Biochemist: The starting design is a 112-residue nanobody against a helix-turn-helix DNA binding domain protein from Bclasvirinae.

The target sequence, possibly one domain of the protein, is: MTITAADEPQVRSAPVQPTERCYGLGELIYAHRTYMGISQRAMAARLEFDRRDYQRIENGRNMCPVGFLTKVTELVDLFDATADALVDQARKAGGVTILIDTDPRWEWERNVAGRAAMFALTAEDQPRITLTSKQNPVDIRSPR

The nanobody sequence is: EVQLVESGGGLVQAGGSLRLSCVASGITISNNTMAWYRQPPGNERDWVATIVASLLIYADSVKGRFTVSRDNAKNTLYLQMNSLEPEDTATYYCWDENDKIWGQGTLVTVSS

Modelled complex:
Amino acid sequence: MTITAADEPQVRSAPVQPTERCYGLGELIYAHRTYMGISQRAMAARLEFDRRDYQRIENGRNMCPVGFLTKVTELVDLFDATADALVDQARKAGGVTILIDTDPRWEWERNVAGRAAMFALTAEDQPRITLTSKQNPVDIRSPR
Amino acid sequence: EVQLVESGGGLVQAGGSLRLSCVASGITISNNTMAWYRQPPGNERDWVATIVASLLIYADSVKGRFTVSRDNAKNTLYLQMNSLEPEDTATYYCWDENDKIWGQGTLVTVSS
Repeated sequence: MTITAADEPQVRSAPVQPTERCYGLGELIYAHRTYMGISQRAMAARLEFDRRDYQRIENGRNMCPVGFLTKVTELVDLFDATADALVDQARKAGGVTILIDTDPRWEWERNVAGRAAMFALTAEDQPRITLTSKQNPVDIRSPR
Repeated sequence: EVQLVESGGGLVQAGGSLRLSCVASGITISNNTMAWYRQPPGNERDWVATIVASLLIYADSVKGRFTVSRDNAKNTLYLQMNSLEPEDTATYYCWDENDKIWGQGTLVTVSS
């Protein structure tokens, strides 16, 4: 894979948000899903889309429907905004505890909470975000 | 037109339970970020709990005692309050983060 910064002539390319069905978006859609860290099953469920049809779109076998990339982008925007909101709430409240549901149906929510906790650890003020499992909150052994 | 109406407040003895409701009209709250706040007498409005998608977030002071839920068919947000303490005495407000709308509040008084 090669990345170049070139003084090449300006060439018009396909729009970021296509207005018709097209091929060639599978890798970009894959990047959005893996950015959120969720499975293809969770992604399809979140988009209210058939899992097999989603998989074919992501791997390039099927065209991306009109508006599909927009929905994918909106899901990532919500992911980021939600993580930011959780960090902000932790600052305002002097710390928060987030109850994680480890059922695979909630992978998006689980990973949003994880992203918020990671951001909080690296923030200058390190607001406290505590993650607990709804299924076994008292059985999870704390690190020393 | 567009409003959030809380109900279910009242007088309860310490150790008791109440369930608050926040009914939305003129808007749909099923996918919104919704929160409960409370304002103790003579104090500022404090955050209690938030629901974001299916994530439930609680202030430390209410964790384990309060539970937020949502009934999409009824367009209603709930706050189940158990093991109530006198410090829980406050006016409780529903907040819709997406629409930036407050409810009018419902008073909860916990007697010792």

How does it sit on the target?

Structural biologist: It has no reliably predicted placement. All structures and outcomes here are computed, with no measured affinity behind them. Numbering runs sequentially along each chain, without an antibody scheme, and each variant is compared with the template, the best design so far.

Biochemist: What does Ile57Leu do in the binder's CDR2?

Structural biologist: Predicted affinity is higher, and this variant becomes the template. The nanobody now has a defined placement, with Leu57 against target Leu86 and Gln89. Leucine branches farther from the backbone than isoleucine, which may fit this helix better, though there are no trustworthy earlier contacts to compare.

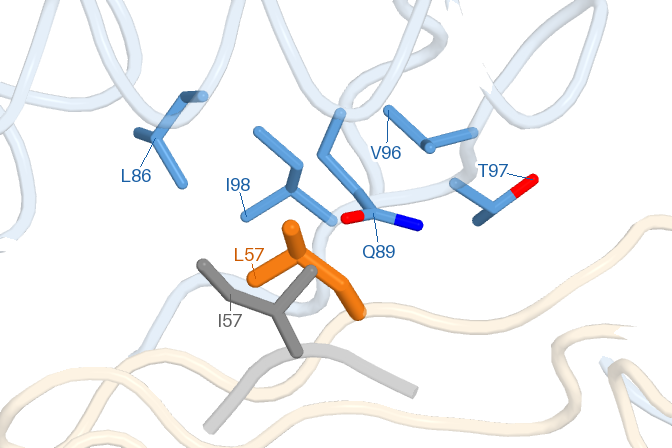
Ile57Leu is shown near target Leu86, Gln89, Val96 and Ile98, with the old side chain gray, the new one orange and target residues blue. Dashes in these pictures mark polar contacts in a single prediction; the text counts only contacts that most of the models share.

Biochemist: What about Leu55Val, in the same loop?

Structural biologist: It scores about level with the template, so Leu55 stays. Leucine touches target Glu109 and Val112, while valine meets Leu86 and Glu109 in a shifted pose. Gains, including a hydrogen bond from binder Ser54 to target Glu109, may offset losses such as binder Tyr58's backbone bond to target Thr97 and binder Asp60's salt bridge to target Arg128.

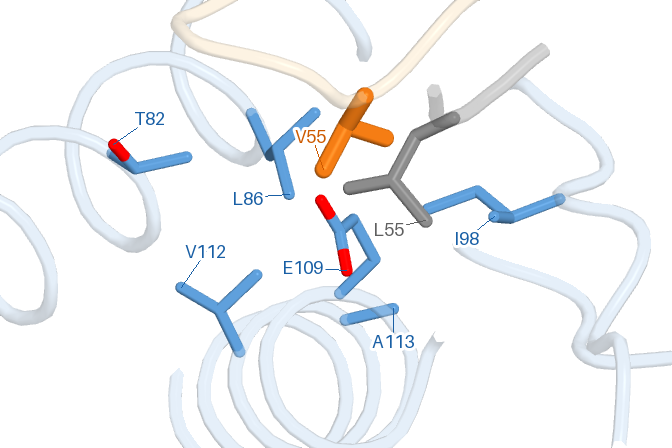
Leu55Val is shown with target Leu86, Glu109 and Val112.

Biochemist: How does Asn31Leu fare in CDR1?

Structural biologist: The calculation disfavors it. Asn31 has no consistent contact with the target, yet with leucine the nanobody's placement becomes uncertain. The contacts don't explain why.

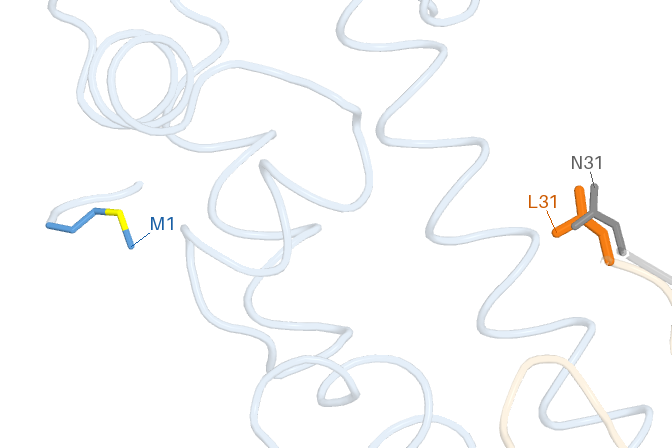
Asn31Leu is shown with target Met1.

Biochemist: And Leu55Arg, in CDR2?

Structural biologist: It scores far below the template. Leucine's contacts with target Glu109 and Val112 give way to a complex with no dependable arrangement. Arginine might seem a partner for that glutamate, but the site probably needs nonpolar packing.

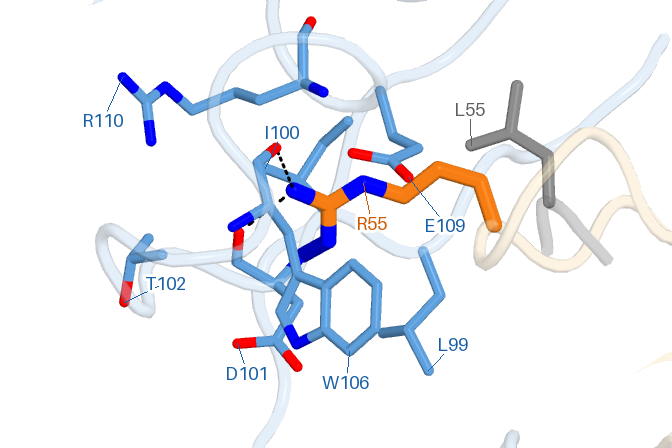
Leu55Arg appears with target Ile100, Trp106, Glu109 and Arg110.

Biochemist: What happens with Asn31Phe?

Structural biologist: It is expected to reduce affinity. An aromatic ring replaces a small amide that has no regular target partner, and the docking becomes unclear.

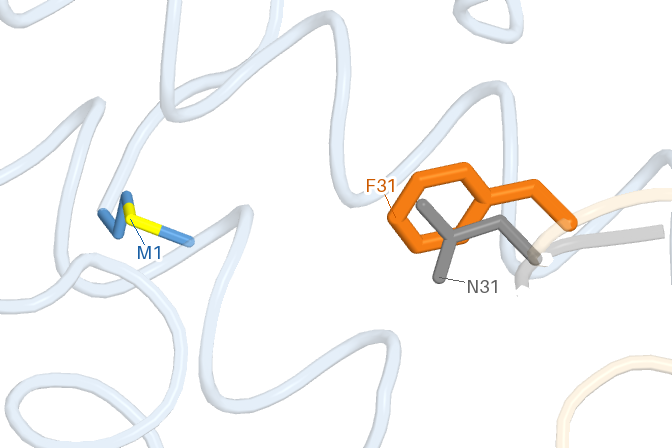
Asn31Phe appears with target Met1.

Biochemist: What does Thr33Val do, also in CDR1?

Structural biologist: Predicted affinity is much lower. Thr33 makes no persistent target contact, but exchanging its hydroxyl for a methyl leaves the binding mode unresolved. No direct interaction accounts for that.

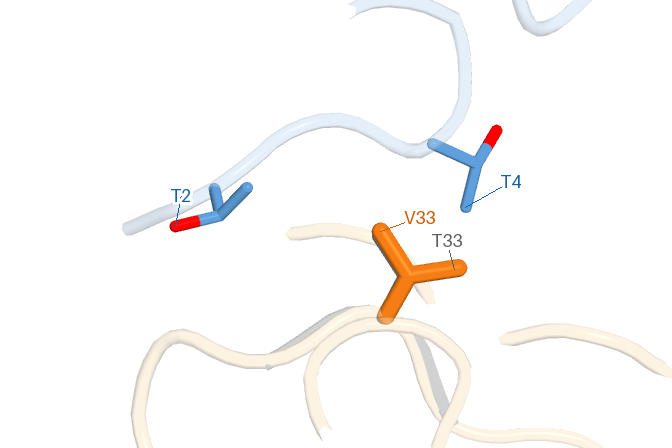
Thr33Val is laid onto the template's pose, with target Thr2 and Thr4.

Biochemist: And Asn98Phe, in the binder's CDR3?

Structural biologist: The calculation strongly disfavors it. The asparagine has no stable hold on the target, and with phenylalanine no convincing placement emerges. An effect on loop shape is possible, but that is conjecture.

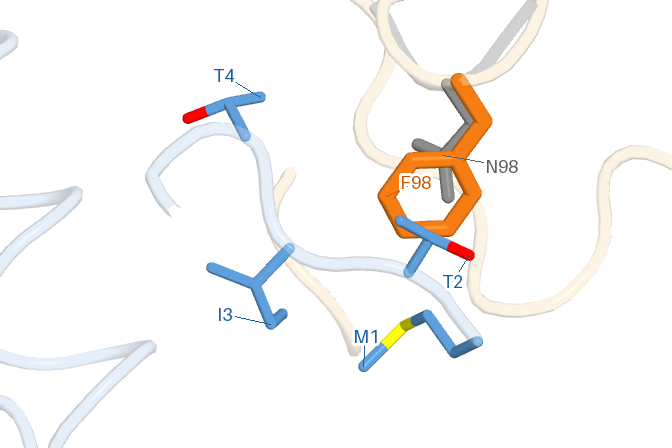
Asn98Phe is laid onto the template's pose, with target Met1 through Thr4.

Biochemist: How does Val52Ile compare, in CDR2?

Structural biologist: It is superior by the score, and the template now carries Ile52 with Leu57. Valine only grazes target Thr82 and Leu86, whereas isoleucine rests against Thr82. The extra carbon plausibly closes a gap to that helix.

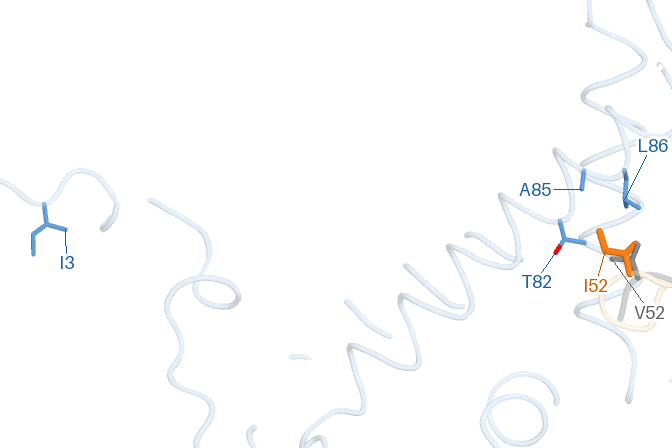
Val52Ile is shown with target Thr82, Ala85 and Leu86.

Biochemist: What does Asn31Arg do on this template?

Structural biologist: It scores below the template and is dropped. Neither side chain engages the target consistently, so the contacts offer no reason. Aliphatic, aromatic and charged replacements all lose, suggesting that asparagine suits the loop itself.

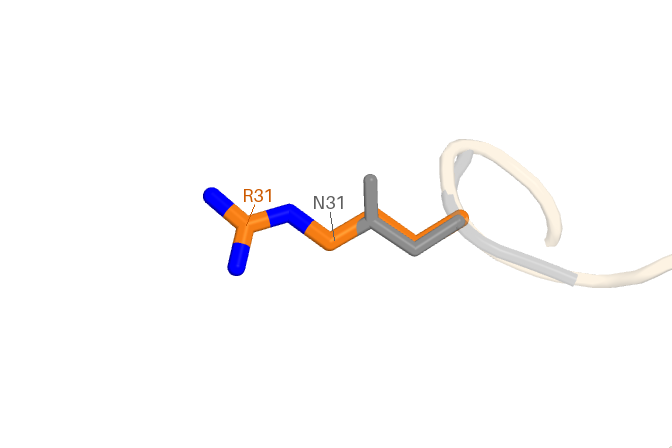
Asn31Arg is shown with no target residue near enough to draw.

Biochemist: What about Ile52Tyr?

Structural biologist: It is expected to enhance affinity greatly, and it becomes the template. Tyrosine touches target Thr82, as isoleucine does, but the nanobody repositions. Binder Ala53 gains target Glu109, binder Leu55 trades target Leu86 and Val112 for Ile98 and Ile100, and binder Leu57 leaves target Gln89. The benefit may come from the larger ring encouraging a pose that seats Leu55 against the target's hydrophobic strand residues.

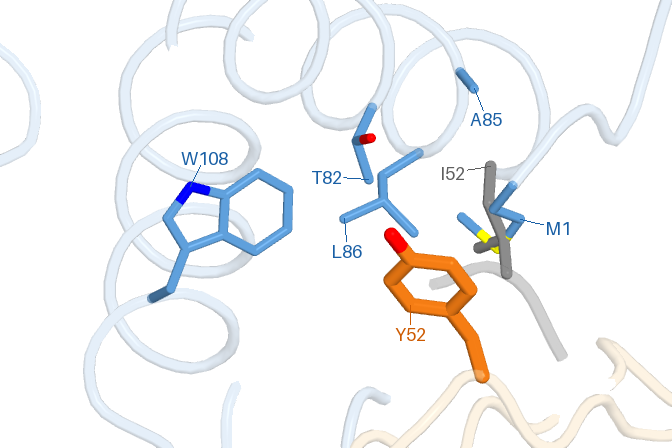
Ile52Tyr appears with target Thr82, Ala85, Leu86 and Trp108.

Biochemist: And Tyr52Thr?

Structural biologist: Predicted affinity is lower, so Tyr52 stays. Threonine, presumably too short, loses target Thr82. Binder Ala53 moves from target Glu109 to Trp106, and binder Ser54 and Leu56 pick up target Lys134, but binder Leu55 loses target Glu109 and Ala113. Position 52 seems to influence how the whole loop sits.

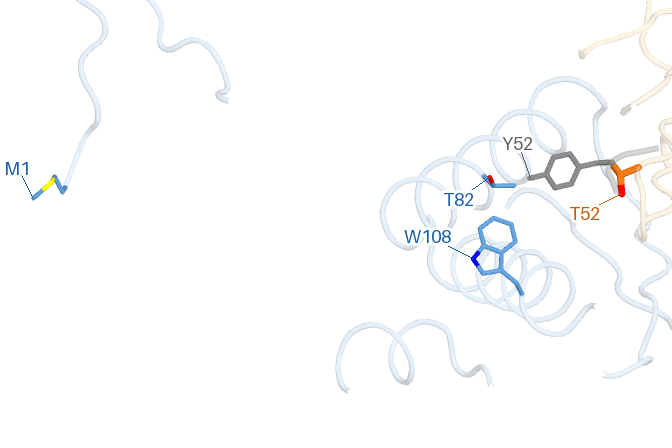
Tyr52Thr is shown with target Met1, Thr82 and Trp108.

Biochemist: How does Leu55Arg fare with Tyr52 present?

Structural biologist: It is far inferior by the score. Leucine here nestles among target Ile98, Ile100, Glu109 and Ala113, and with arginine the placement again becomes unreliable. Burying a long, charged side chain in that largely nonpolar site is probably costly.

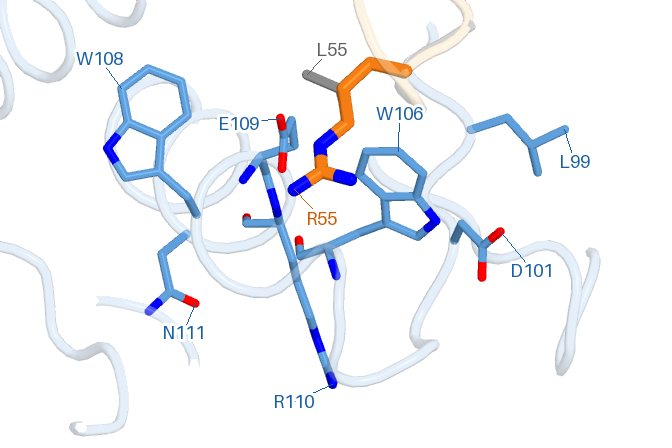
Leu55Arg is laid onto the template's pose, with target Trp106, Glu109 and Arg110.

Biochemist: What does Leu56Thr do next door?

Structural biologist: Predicted affinity is essentially unchanged, and the template stands. Threonine keeps the backbone hydrogen bond with target Leu99 but gives up leucine's packing against it, while binder Asp60 loses touch with target Gly95. Those lost contacts appear to matter little.

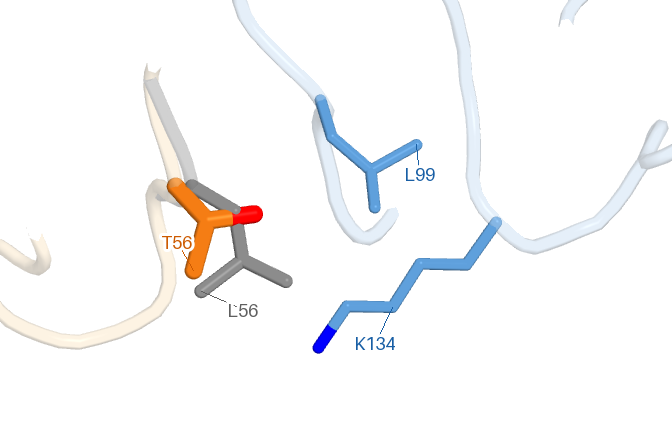
Leu56Thr appears with target Leu99 and Lys134.

Biochemist: And Ala53Arg, also in CDR2?

Structural biologist: The calculation has no real preference, so Ala53 remains. Alanine touches target Glu109; arginine keeps that contact, adds a salt bridge to it and lies against target Trp108. It also approaches target Arg46, whose repulsion may cancel the gain.

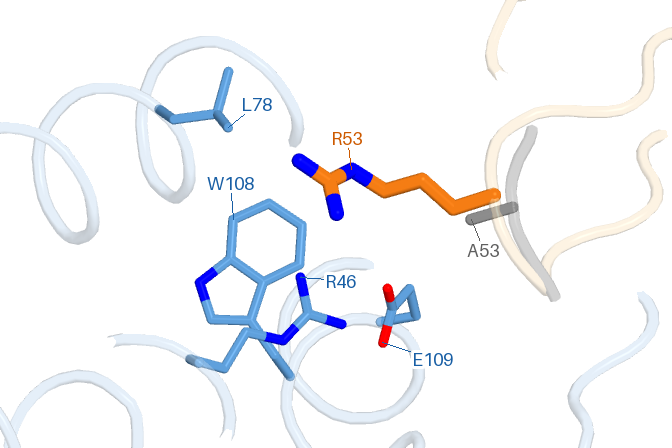
Ala53Arg is shown with target Arg46, Trp108 and Glu109.

Biochemist: What does Thr33Val do on the present template?

Structural biologist: It scores about the same and is not carried forward. Neither residue holds a lasting target contact. The same mutation is strongly disfavored with Val52, so its effect appears to depend on the surrounding design.

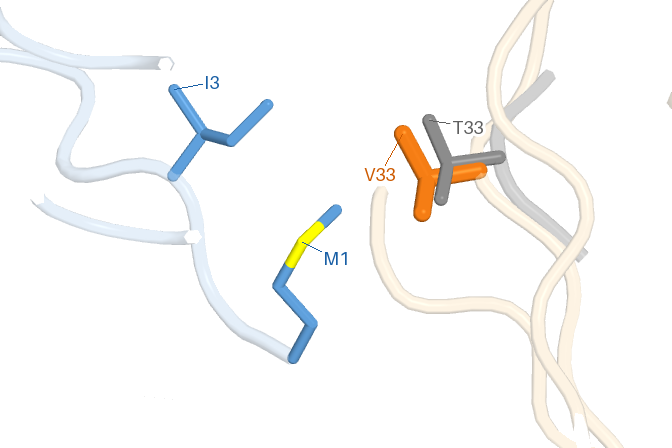
Thr33Val appears with target Met1 and Ile3.

Biochemist: How about Thr33Leu?

Structural biologist: It is expected to reduce affinity sharply. Unlike threonine, leucine reaches target Leu86, and the pose changes. Binder Thr50 and Tyr52 gain hydrogen bonds to target Gln89 and Trp108, respectively. However, binder Leu55 leaves target Ile98 and Ile100, and binder Leu56 loses its backbone bond to target Leu99. The added bulk may lever CDR2 away from the strand.

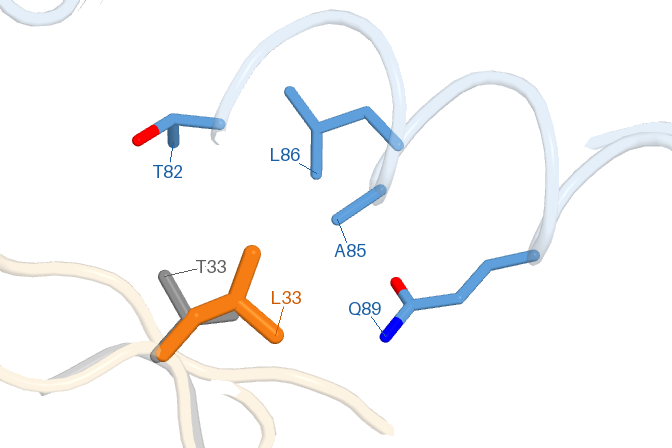
Thr33Leu is shown with the old binder laid onto the new pose, near target Thr82, Leu86 and Gln89.

Biochemist: And Leu56Val?

Structural biologist: It is comparable by the score, and Leu56 is retained. The backbone bond to target Leu99 survives without leucine's packing there. Binder Leu57 gains target Gln89, and binder Asp60 loses target Gly95. As with threonine, the backbone seems to do the important work.

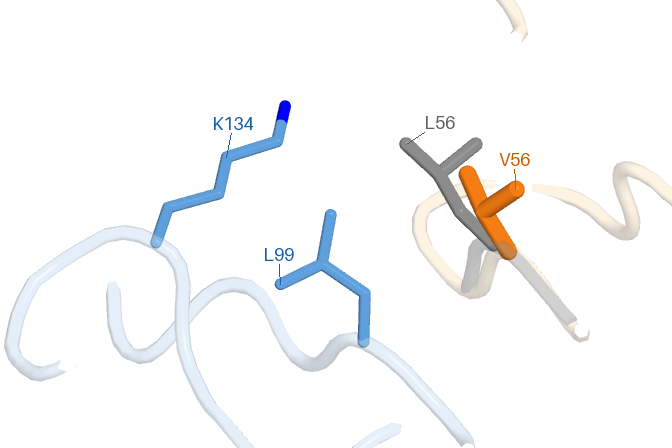
Leu56Val is shown with target Leu99 and Lys134.

Biochemist: Which design is best overall?

Structural biologist: Val52Tyr/Ile57Leu, which scores far above the start and has a confidently predicted interface.

Its sequence is: EVQLVESGGGLVQAGGSLRLSCVASGITISNNTMAWYRQPPGNERDWVATIYASLLLYADSVKGRFTVSRDNAKNTLYLQMNSLEPEDTATYYCWDENDKIWGQGTLVTVSS

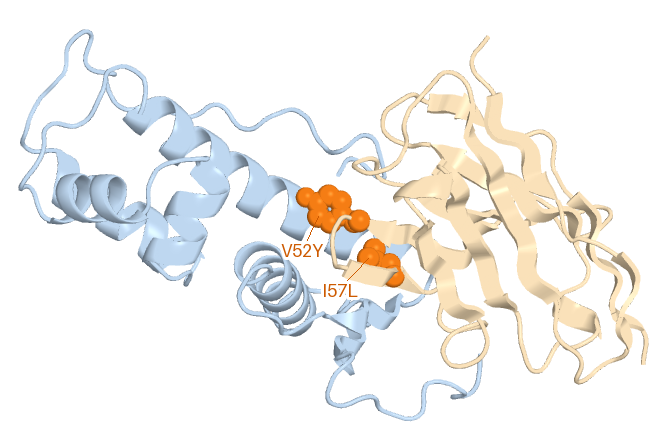
The whole complex is shown with the target pale blue, the binder pale orange and the Val52Tyr/Ile57Leu side chains as orange spheres.

Biochemist: What does this target want from a binder?

Structural biologist: The predictions favor a CDR2 that pairs with the target's strand, through backbone hydrogen bonds from binder Leu56 to target Leu99 and from binder Tyr58 to target Thr97. Nonpolar side chains sit between strand and helices: binder Leu55 against target Ile98, Ile100, Glu109 and Ala113, and binder Leu57 against target Leu86, Val96 and Ile98. At binder position 52, beside target Thr82, they favor a large side chain, with tyrosine the best tried. Binder position 56 tolerates threonine or valine, and 53 accepts arginine.

The framework contributes too, although no mutation tests it. Binder Trp47 lies against target Gln89, Ala93 and Val96, binder Asp60 bonds to target Thr97 and Arg128, and binder Lys63 touches target Thr97.

On the binder, the predictions favor avoiding arginine at 55 and leucine at 33, and keeping the asparagines at 31 and 98 even without steady target contacts. A new contact seems a poor bargain if it pulls CDR2's Leu55 and Leu56 away from the strand.